Design review of a minibinder against a Lokiarchaeota CopG domain protein

The starting design was a 66-residue, three-helix minibinder that laid its first two helices across a helix and neighbouring strands of its target, the ribbon-helix-helix protein CopG domain-containing protein from Candidatus Lokiarchaeota. Every structure and binding outcome here came from computation rather than experiment.

Target sequence: MTPSNSSEENEKKKPKMDRVTVSLDEFDYKVISKMAKNRNIGLSEATRIVIHNWIETNPDILRTNYGVNIKELTEEIALASMIDSMNEIINKLPQIFQLVDDISLIDLADHLEINVKAVKHLFFTQGEKITKLGMNLKFKGDRIYKLNPR

Starting binder sequence: MSAVEYFKRYASSFFGNYKAGELSDEEFREEYQDQADSFAEVFPGEVSDEEYDEIYEELKEKYFNQ

Predicted structure:
Amino acid sequence: MTPSNSSEENEKKKPKMDRVTVSLDEFDYKVISKMAKNRNIGLSEATRIVIHNWIETNPDILRTNYGVNIKELTEEIALASMIDSMNEIINKLPQIFQLVDDISLIDLADHLEINVKAVKHLFFTQGEKITKLGMNLKFKGDRIYKLNPR
Amino acid sequence: MSAVEYFKRYASSFFGNYKAGELSDEEFREEYQDQADSFAEVFPGEVSDEEYDEIYEELKEKYFNQ
């Protein structure tokens, strides 16, 4: 069993934690181990604190020397999280359009438990996923239409 | 992905559902304007008038040139 597989044990939507196995030289290991002992925390947590602190205090080095823009990466992570939620919402669409050929934005938003602007955002940005579910849906005015299903 | 790229893909898919000759020049323009206006309500200020005009001409050429 590998450290990377423990993320499967977090399937209940806990914050994602990925594991990396690293070899530390003796000095670094002893420093981190002593920090962990003196603070009464686990070795893994002590290591996370050191890594996090370095990342927080060196944004210019990350950008300049390693080509990593923390602001852009934060935005990418937030977007990926939203996309996971949108997948669940998108998968509800086939059930709704099995029953009707068109529906108002307000009624669709109520069914999906999101606001109208979020419904529009979904149709403007997630068209490929909707099409892959076999639906040809178009937004016009205040309604969503199922176009020719053949 | 940028708002411009989102709208380009959406509008291309939207007009891809029409058969050649189904829309007149006037009908194509009216439908494009309706879709662009709806997009601008959701993404205000993220696509310029010039960008909307450029996308319009691209889609019009694709639709009417077969």

From binder helix 1, Tyr6 rested on target Thr125, while Tyr10 lay against target Phe124 and hydrogen-bonded to the backbone of Phe139. Binder Phe14 touched target Lys138, and binder Asn17 reached target Asn136 and Leu147. From helix 2, Glu31 and Glu41 formed salt bridges with target Lys140 and Lys120, respectively, and Gln35 and Ser38 met target Phe139. Binder Phe39, Val42 and Phe43 gathered around target Phe124. Each variant was built on the best design so far, the incumbent.

The first variant combined F14H, N17S, E41K and V42T. It altered the binder's contacts with target Lys138, Asn136 and Leu147, its bridge to Lys120, and a valine touching target Lys120, His121 and Phe124. The set was flagged as probably far looser than the incumbent. Lys41 found no steady partner, Thr42 left target Lys120, and binder Glu31 lost its bridge. Reversing a charge beside a lysine plausibly contributed, although no substitution was isolated.

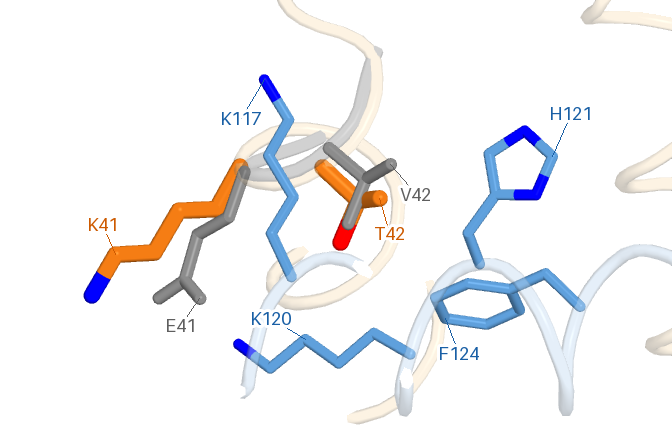
V42T and E41K near target Lys120, His121 and Phe124, with the old binder laid onto the new pose, old side chains gray, new ones orange and target residues blue. Throughout, dashed lines are the polar contacts of just the one model drawn; the text follows the consensus of the predictions, so the two can differ.

Of R29E, Q33L, S38N and I55A, only S38N changed a contact residue, a serine against target Phe139. When these were made, predicted binding went down. Asn38 added a hydrogen bond to target Lys120 and contact with Phe124, so the contacts did not explain the decline. Trimming Ile55 in helix 3 may have weakened the binder's fold.

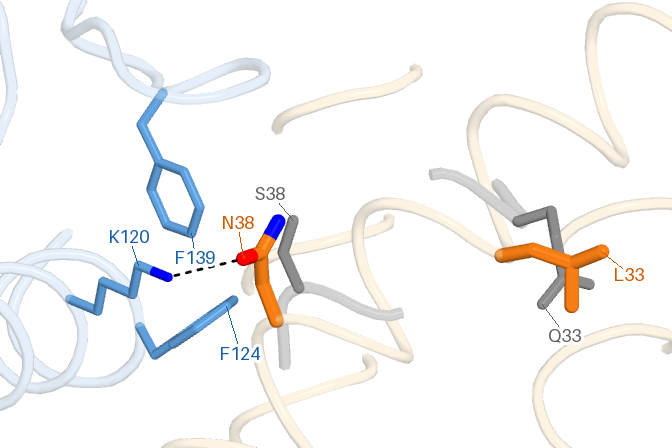
S38N and Q33L, shown with target Lys120, Phe124 and Phe139.

F14L replaced the helix 1 ring lying on target Lys138. The model indicated essentially unaltered binding, and the incumbent stayed. Leu14 kept that contact, suggesting that an aliphatic side chain could also cover the lysine's hydrocarbon stem.

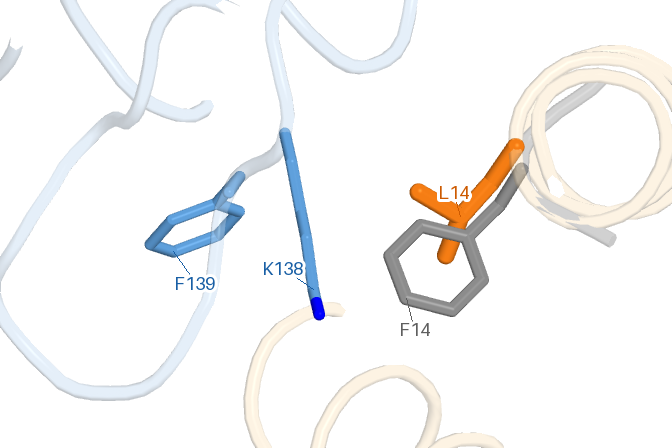
F14L beside target Lys138 and Phe139.

Y6R exchanged the helix 1 tyrosine resting on target Thr125 for arginine. With it introduced, predicted affinity fell. Arg6 still reached the threonine, but binder Tyr10 lost its backbone hydrogen bond. A flexible, charged chain may have seated the helix less well than a ring.

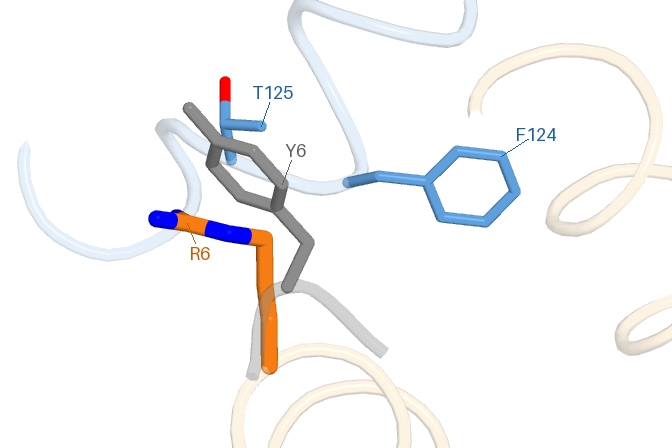
Y6R beside target Phe124 and Thr125.

R9H, Y10N, S13N and F39Y came together. Binder Arg9 and Ser13 had grazed target Glu128 and Lys138, while Tyr10 and Phe39 both leaned on target Phe124. This variant was flagged as probably much looser. It could not be placed reliably, leaving no new contacts to interpret. Asparagine was perhaps too short to replace the ring and hydrogen bond of Tyr10.

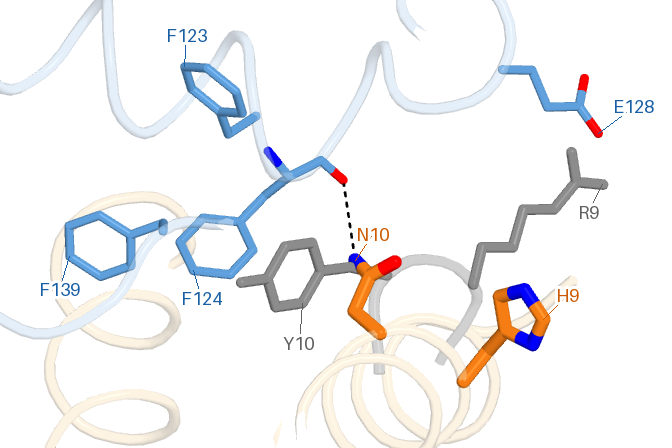
Y10N and R9H with target Phe123, Phe124, Glu128 and Phe139.

E31R reversed the charge of the helix 2 glutamate paired with target Lys140. Making it lowered predicted binding. Arg31 sat close to that lysine, so repulsion in place of a salt bridge was the likely cause, despite contacts gained elsewhere.

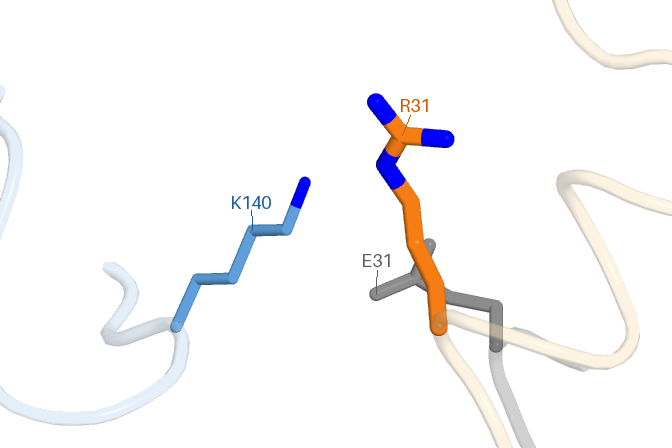
E31R beside target Lys140.

The next variant carried G16S, N17S and F39L. Gly16 had no steady partner, Asn17 hydrogen-bonded to target Asn136 and touched Leu147, and Phe39 met target Phe124. The model indicated improved binding, and all three were carried forward. Ser17 kept the Leu147 contact and Leu39 the Phe124 contact. Binder Phe7 and Tyr10 gained target Phe124 and Phe123, respectively, and binder Asp34 hydrogen-bonded to the backbone of target Gly141. The smaller leucine may have let the helices settle closer, and replacing glycine may have steadied helix 1, but credit could not be divided.

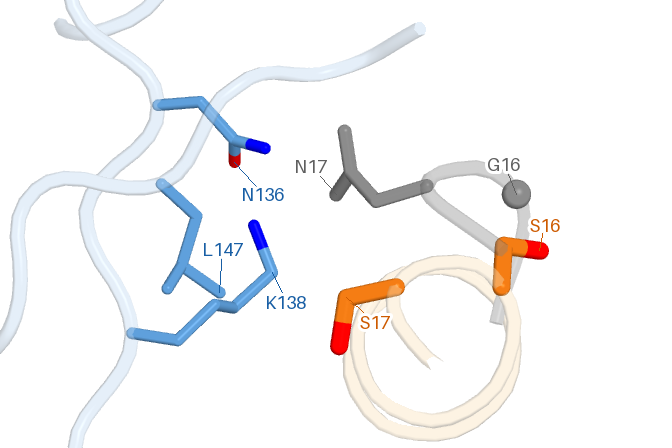
N17S and G16S with target Asn136, Lys138 and Leu147.

E31D shortened the acidic side chain bridging to target Lys140 by one methylene. With it in place, predicted affinity rose, and the variant became the incumbent. Asp31 retained the salt bridge. No new contact explained the gain, though a less flexible chain may have paid less to hold its charge in position.

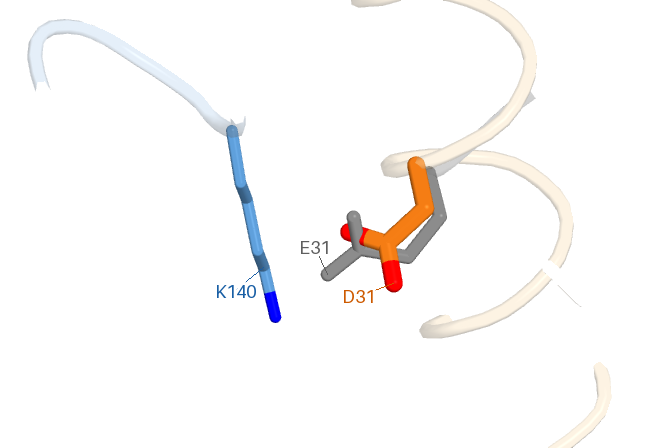
E31D beside target Lys140.

Y10F, D34N and F43L altered the binder residues hydrogen-bonded to the target backbone at Phe139 and Gly141, and a loop ring touching target His121 and Thr125. The combination was flagged as probably far looser, and no dependable pose emerged. Phenylalanine lacks tyrosine's hydroxyl and asparagine lacks aspartate's charge, so disrupted backbone bonding was a reasonable suspicion.

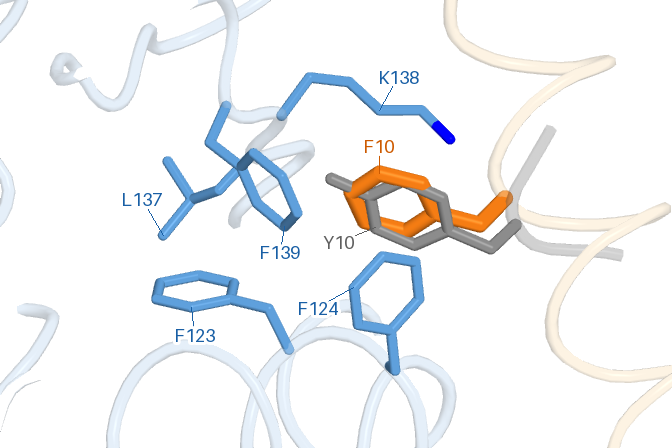
Y10F among target Phe123, Phe124, Lys138 and Phe139.

F7L, Y18F, D25E and R29E followed. Phe7 lay on target Phe124, loop residue Tyr18 skimmed target Lys140 and Arg150, and the two helix 2 residues had no steady partners. When these were made, predicted binding went up, and all four entered the incumbent. Phe18 settled on target Leu147, while Leu7 only brushed Phe124. Shedding the hydroxyl plausibly suited the nonpolar leucine, and added negative charge may have complemented this lysine-rich site, but neither effect was isolated.

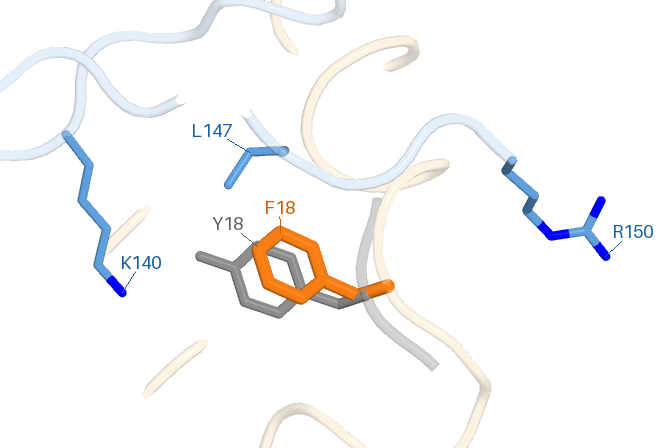
Y18F with target Lys140, Leu147 and Arg150.

Another variant joined Y6K, R9Y, D31F and L39M. Tyr6 by then touched target Phe124 and Thr125, Arg9 and Asp31 bridged to target Glu128 and Lys140, and Leu39 met target Phe124. The model indicated severely impaired binding. All four new side chains touched the target, but both bridges vanished, Lys6 missed Phe124, and binder Phe18 left target Leu147. The new rings apparently could not stand in for paired charges.

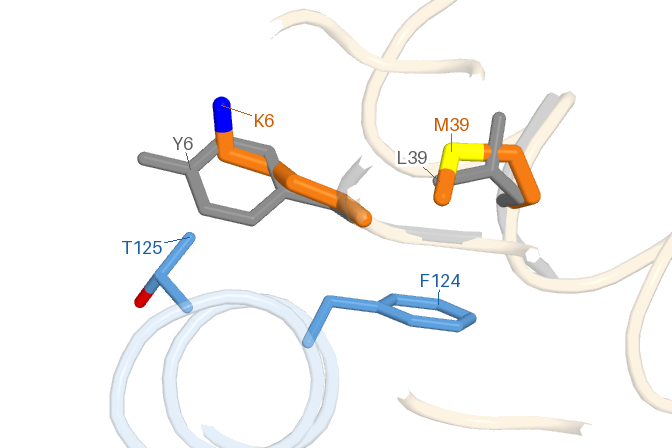
Y6K and L39M beside target Phe124 and Thr125.

A20P, S38N and I55A changed two residues without steady target contacts and a serine that now hydrogen-bonded to target Lys120 and nestled against Phe124 and Phe139. With these introduced, predicted affinity fell. Asn38 kept the serine's partners, but binder Phe18 lost target Leu147, perhaps because proline reshaped their shared loop. S38N and I55A had again appeared together, so their effects remained entangled.

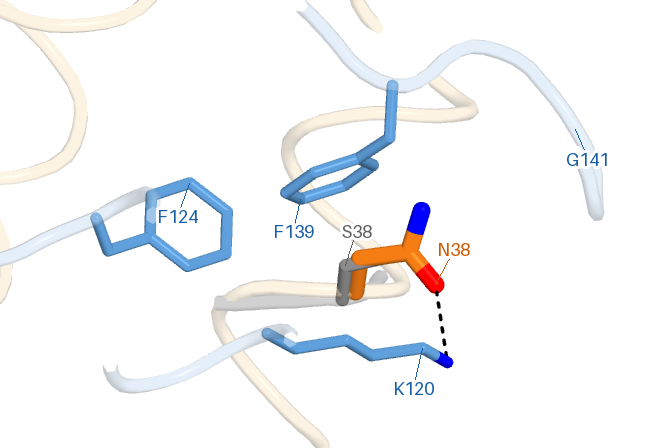
S38N among target Lys120, Phe124 and Phe139.

L7F, F14M and S38A replaced a leucine brushing target Phe124, a ring spanning target Lys138, Lys140 and Leu147, and the serine bonded to target Lys120. They were flagged as probably much looser, with no trustworthy placement. Earlier designs had accommodated Phe7 and Leu14, which cast some suspicion on the lost serine hydroxyl without clearing the flexible methionine.

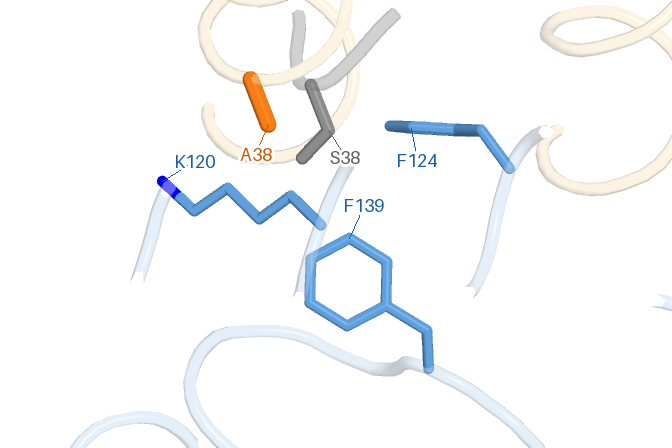
S38A among target Lys120, Phe124 and Phe139.

D34E, L39W and E41D all lay in helix 2, where the old residues engaged target Gly141, Phe124 and Lys120, respectively. Making them sent predicted binding sharply down. Glu34 and Trp39 kept their partners, but Asp41 lost the salt bridge, and binder Tyr10 no longer lay against target Lys138 and Phe139. Aspartate was probably too short here, and the bulky tryptophan may have displaced Tyr10.

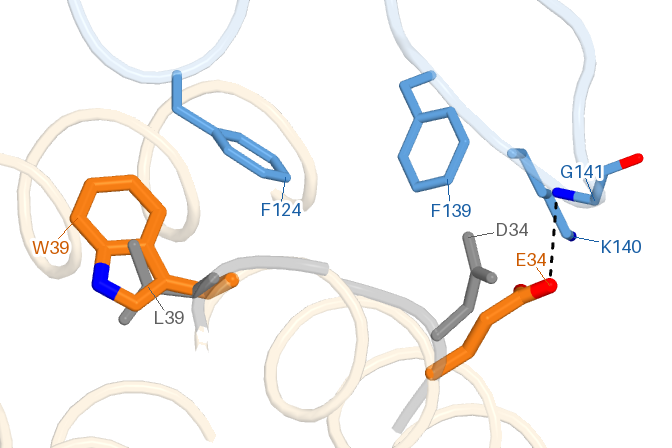
D34E and L39W with target Phe124, Phe139 and Gly141.

In K8F, F14V, L39Y and F64Y, the contact residues replaced were Phe14, over target Lys138, Lys140 and Leu147, and Leu39, on target Phe124. The model indicated greatly impaired binding and gave no reliable arrangement. Valine's short reach and modest helix preference, or tyrosine's polar tip in a hydrophobic cluster, could have been responsible.

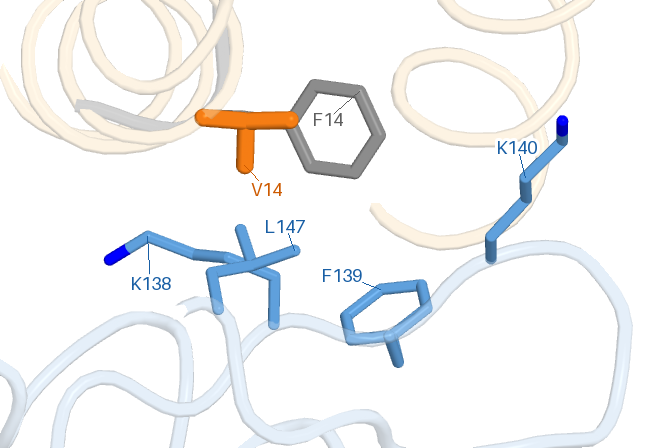
F14V with target Lys138, Lys140 and Leu147.

Y6N, Y10F, S17T and D34N changed the ring on target Phe124 and Thr125, plus the residues then hydrogen-bonded to target Phe139, Asn136 and Gly141. With these introduced, predicted affinity fell steeply. Phe10 preserved the ring contacts, but those hydrogen bonds all disappeared, and binder Phe18 left target Leu147. This suggested that nonpolar contact alone was insufficient along the target's strands.

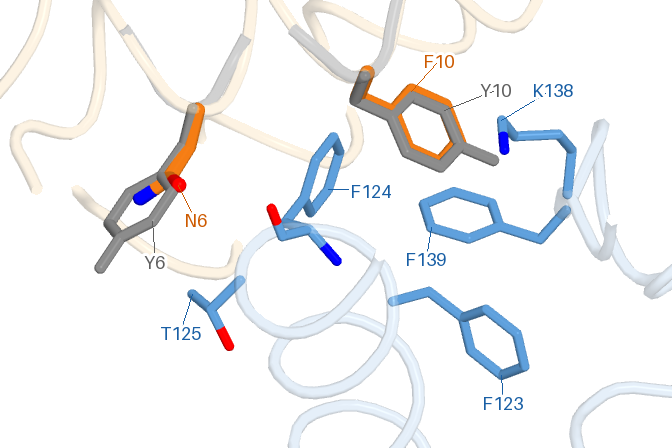
Y10F and Y6N with target Phe123, Phe124, Thr125 and Phe139.

S38Y put a ring in place of the helix 2 serine lying among target Lys120, Phe124 and Phe139. It was flagged as probably far looser than the incumbent, and the binder could not be positioned with confidence. The space most likely had no room for so large a side chain.

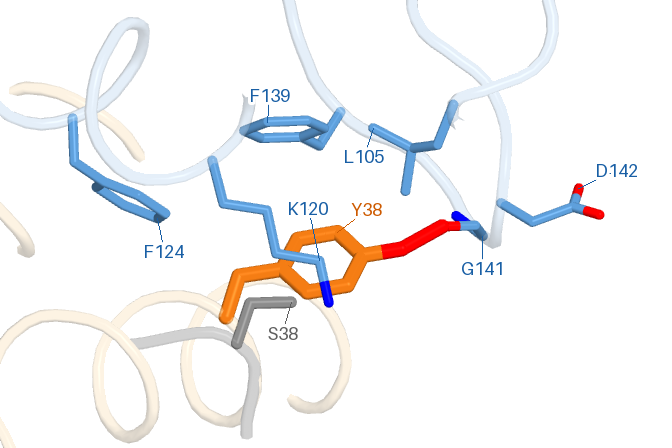
S38Y among target Leu105, Lys120, Phe124 and Phe139.

The best design overall carried F7L, G16S, N17S, Y18F, D25E, R29E, E31D and F39L. Its interface was modelled with confidence, and it was predicted to bind far better than the starting design.

Final binder sequence: MSAVEYLKRYASSFFSSFKAGELSEEEFEEDYQDQADSLAEVFPGEVSDEEYDEIYEELKEKYFNQ

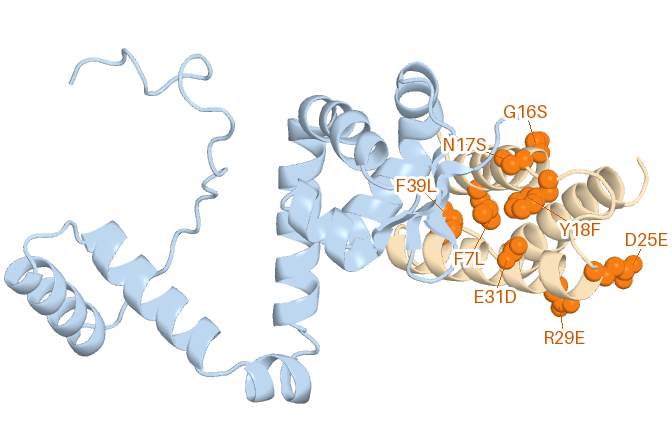
The whole final complex, with the target pale blue, the binder pale orange and side chains that differ from the start as orange spheres.

The predictions favored a binder that surrounded target Phe124 with hydrophobic side chains and hydrogen-bonded to the nearby backbone. On the binder, that meant a ring at position 6, tyrosine at 10, leucine at 39 and aspartate at 34, with Val42 and Phe43 covering the target helix. Toward target Lys138 and Leu147, they favored a sizeable hydrophobic residue at 14, serine at 17 and phenylalanine at 18. Complementary charges completed the interface, with binder Asp31, Glu41 and Arg9 facing target Lys140, Lys120 and Glu128.

The clearest predicted preferences, from single substitutions, were for a short acid over glutamate or arginine at binder position 31, serine over bulky tyrosine at 38, and tyrosine over arginine at 6. More tentatively, the combined substitutions argued against removing the hydroxyl at 10 or 38, neutralizing 34, shortening or reversing the acid at 41, and placing a large ring at 39.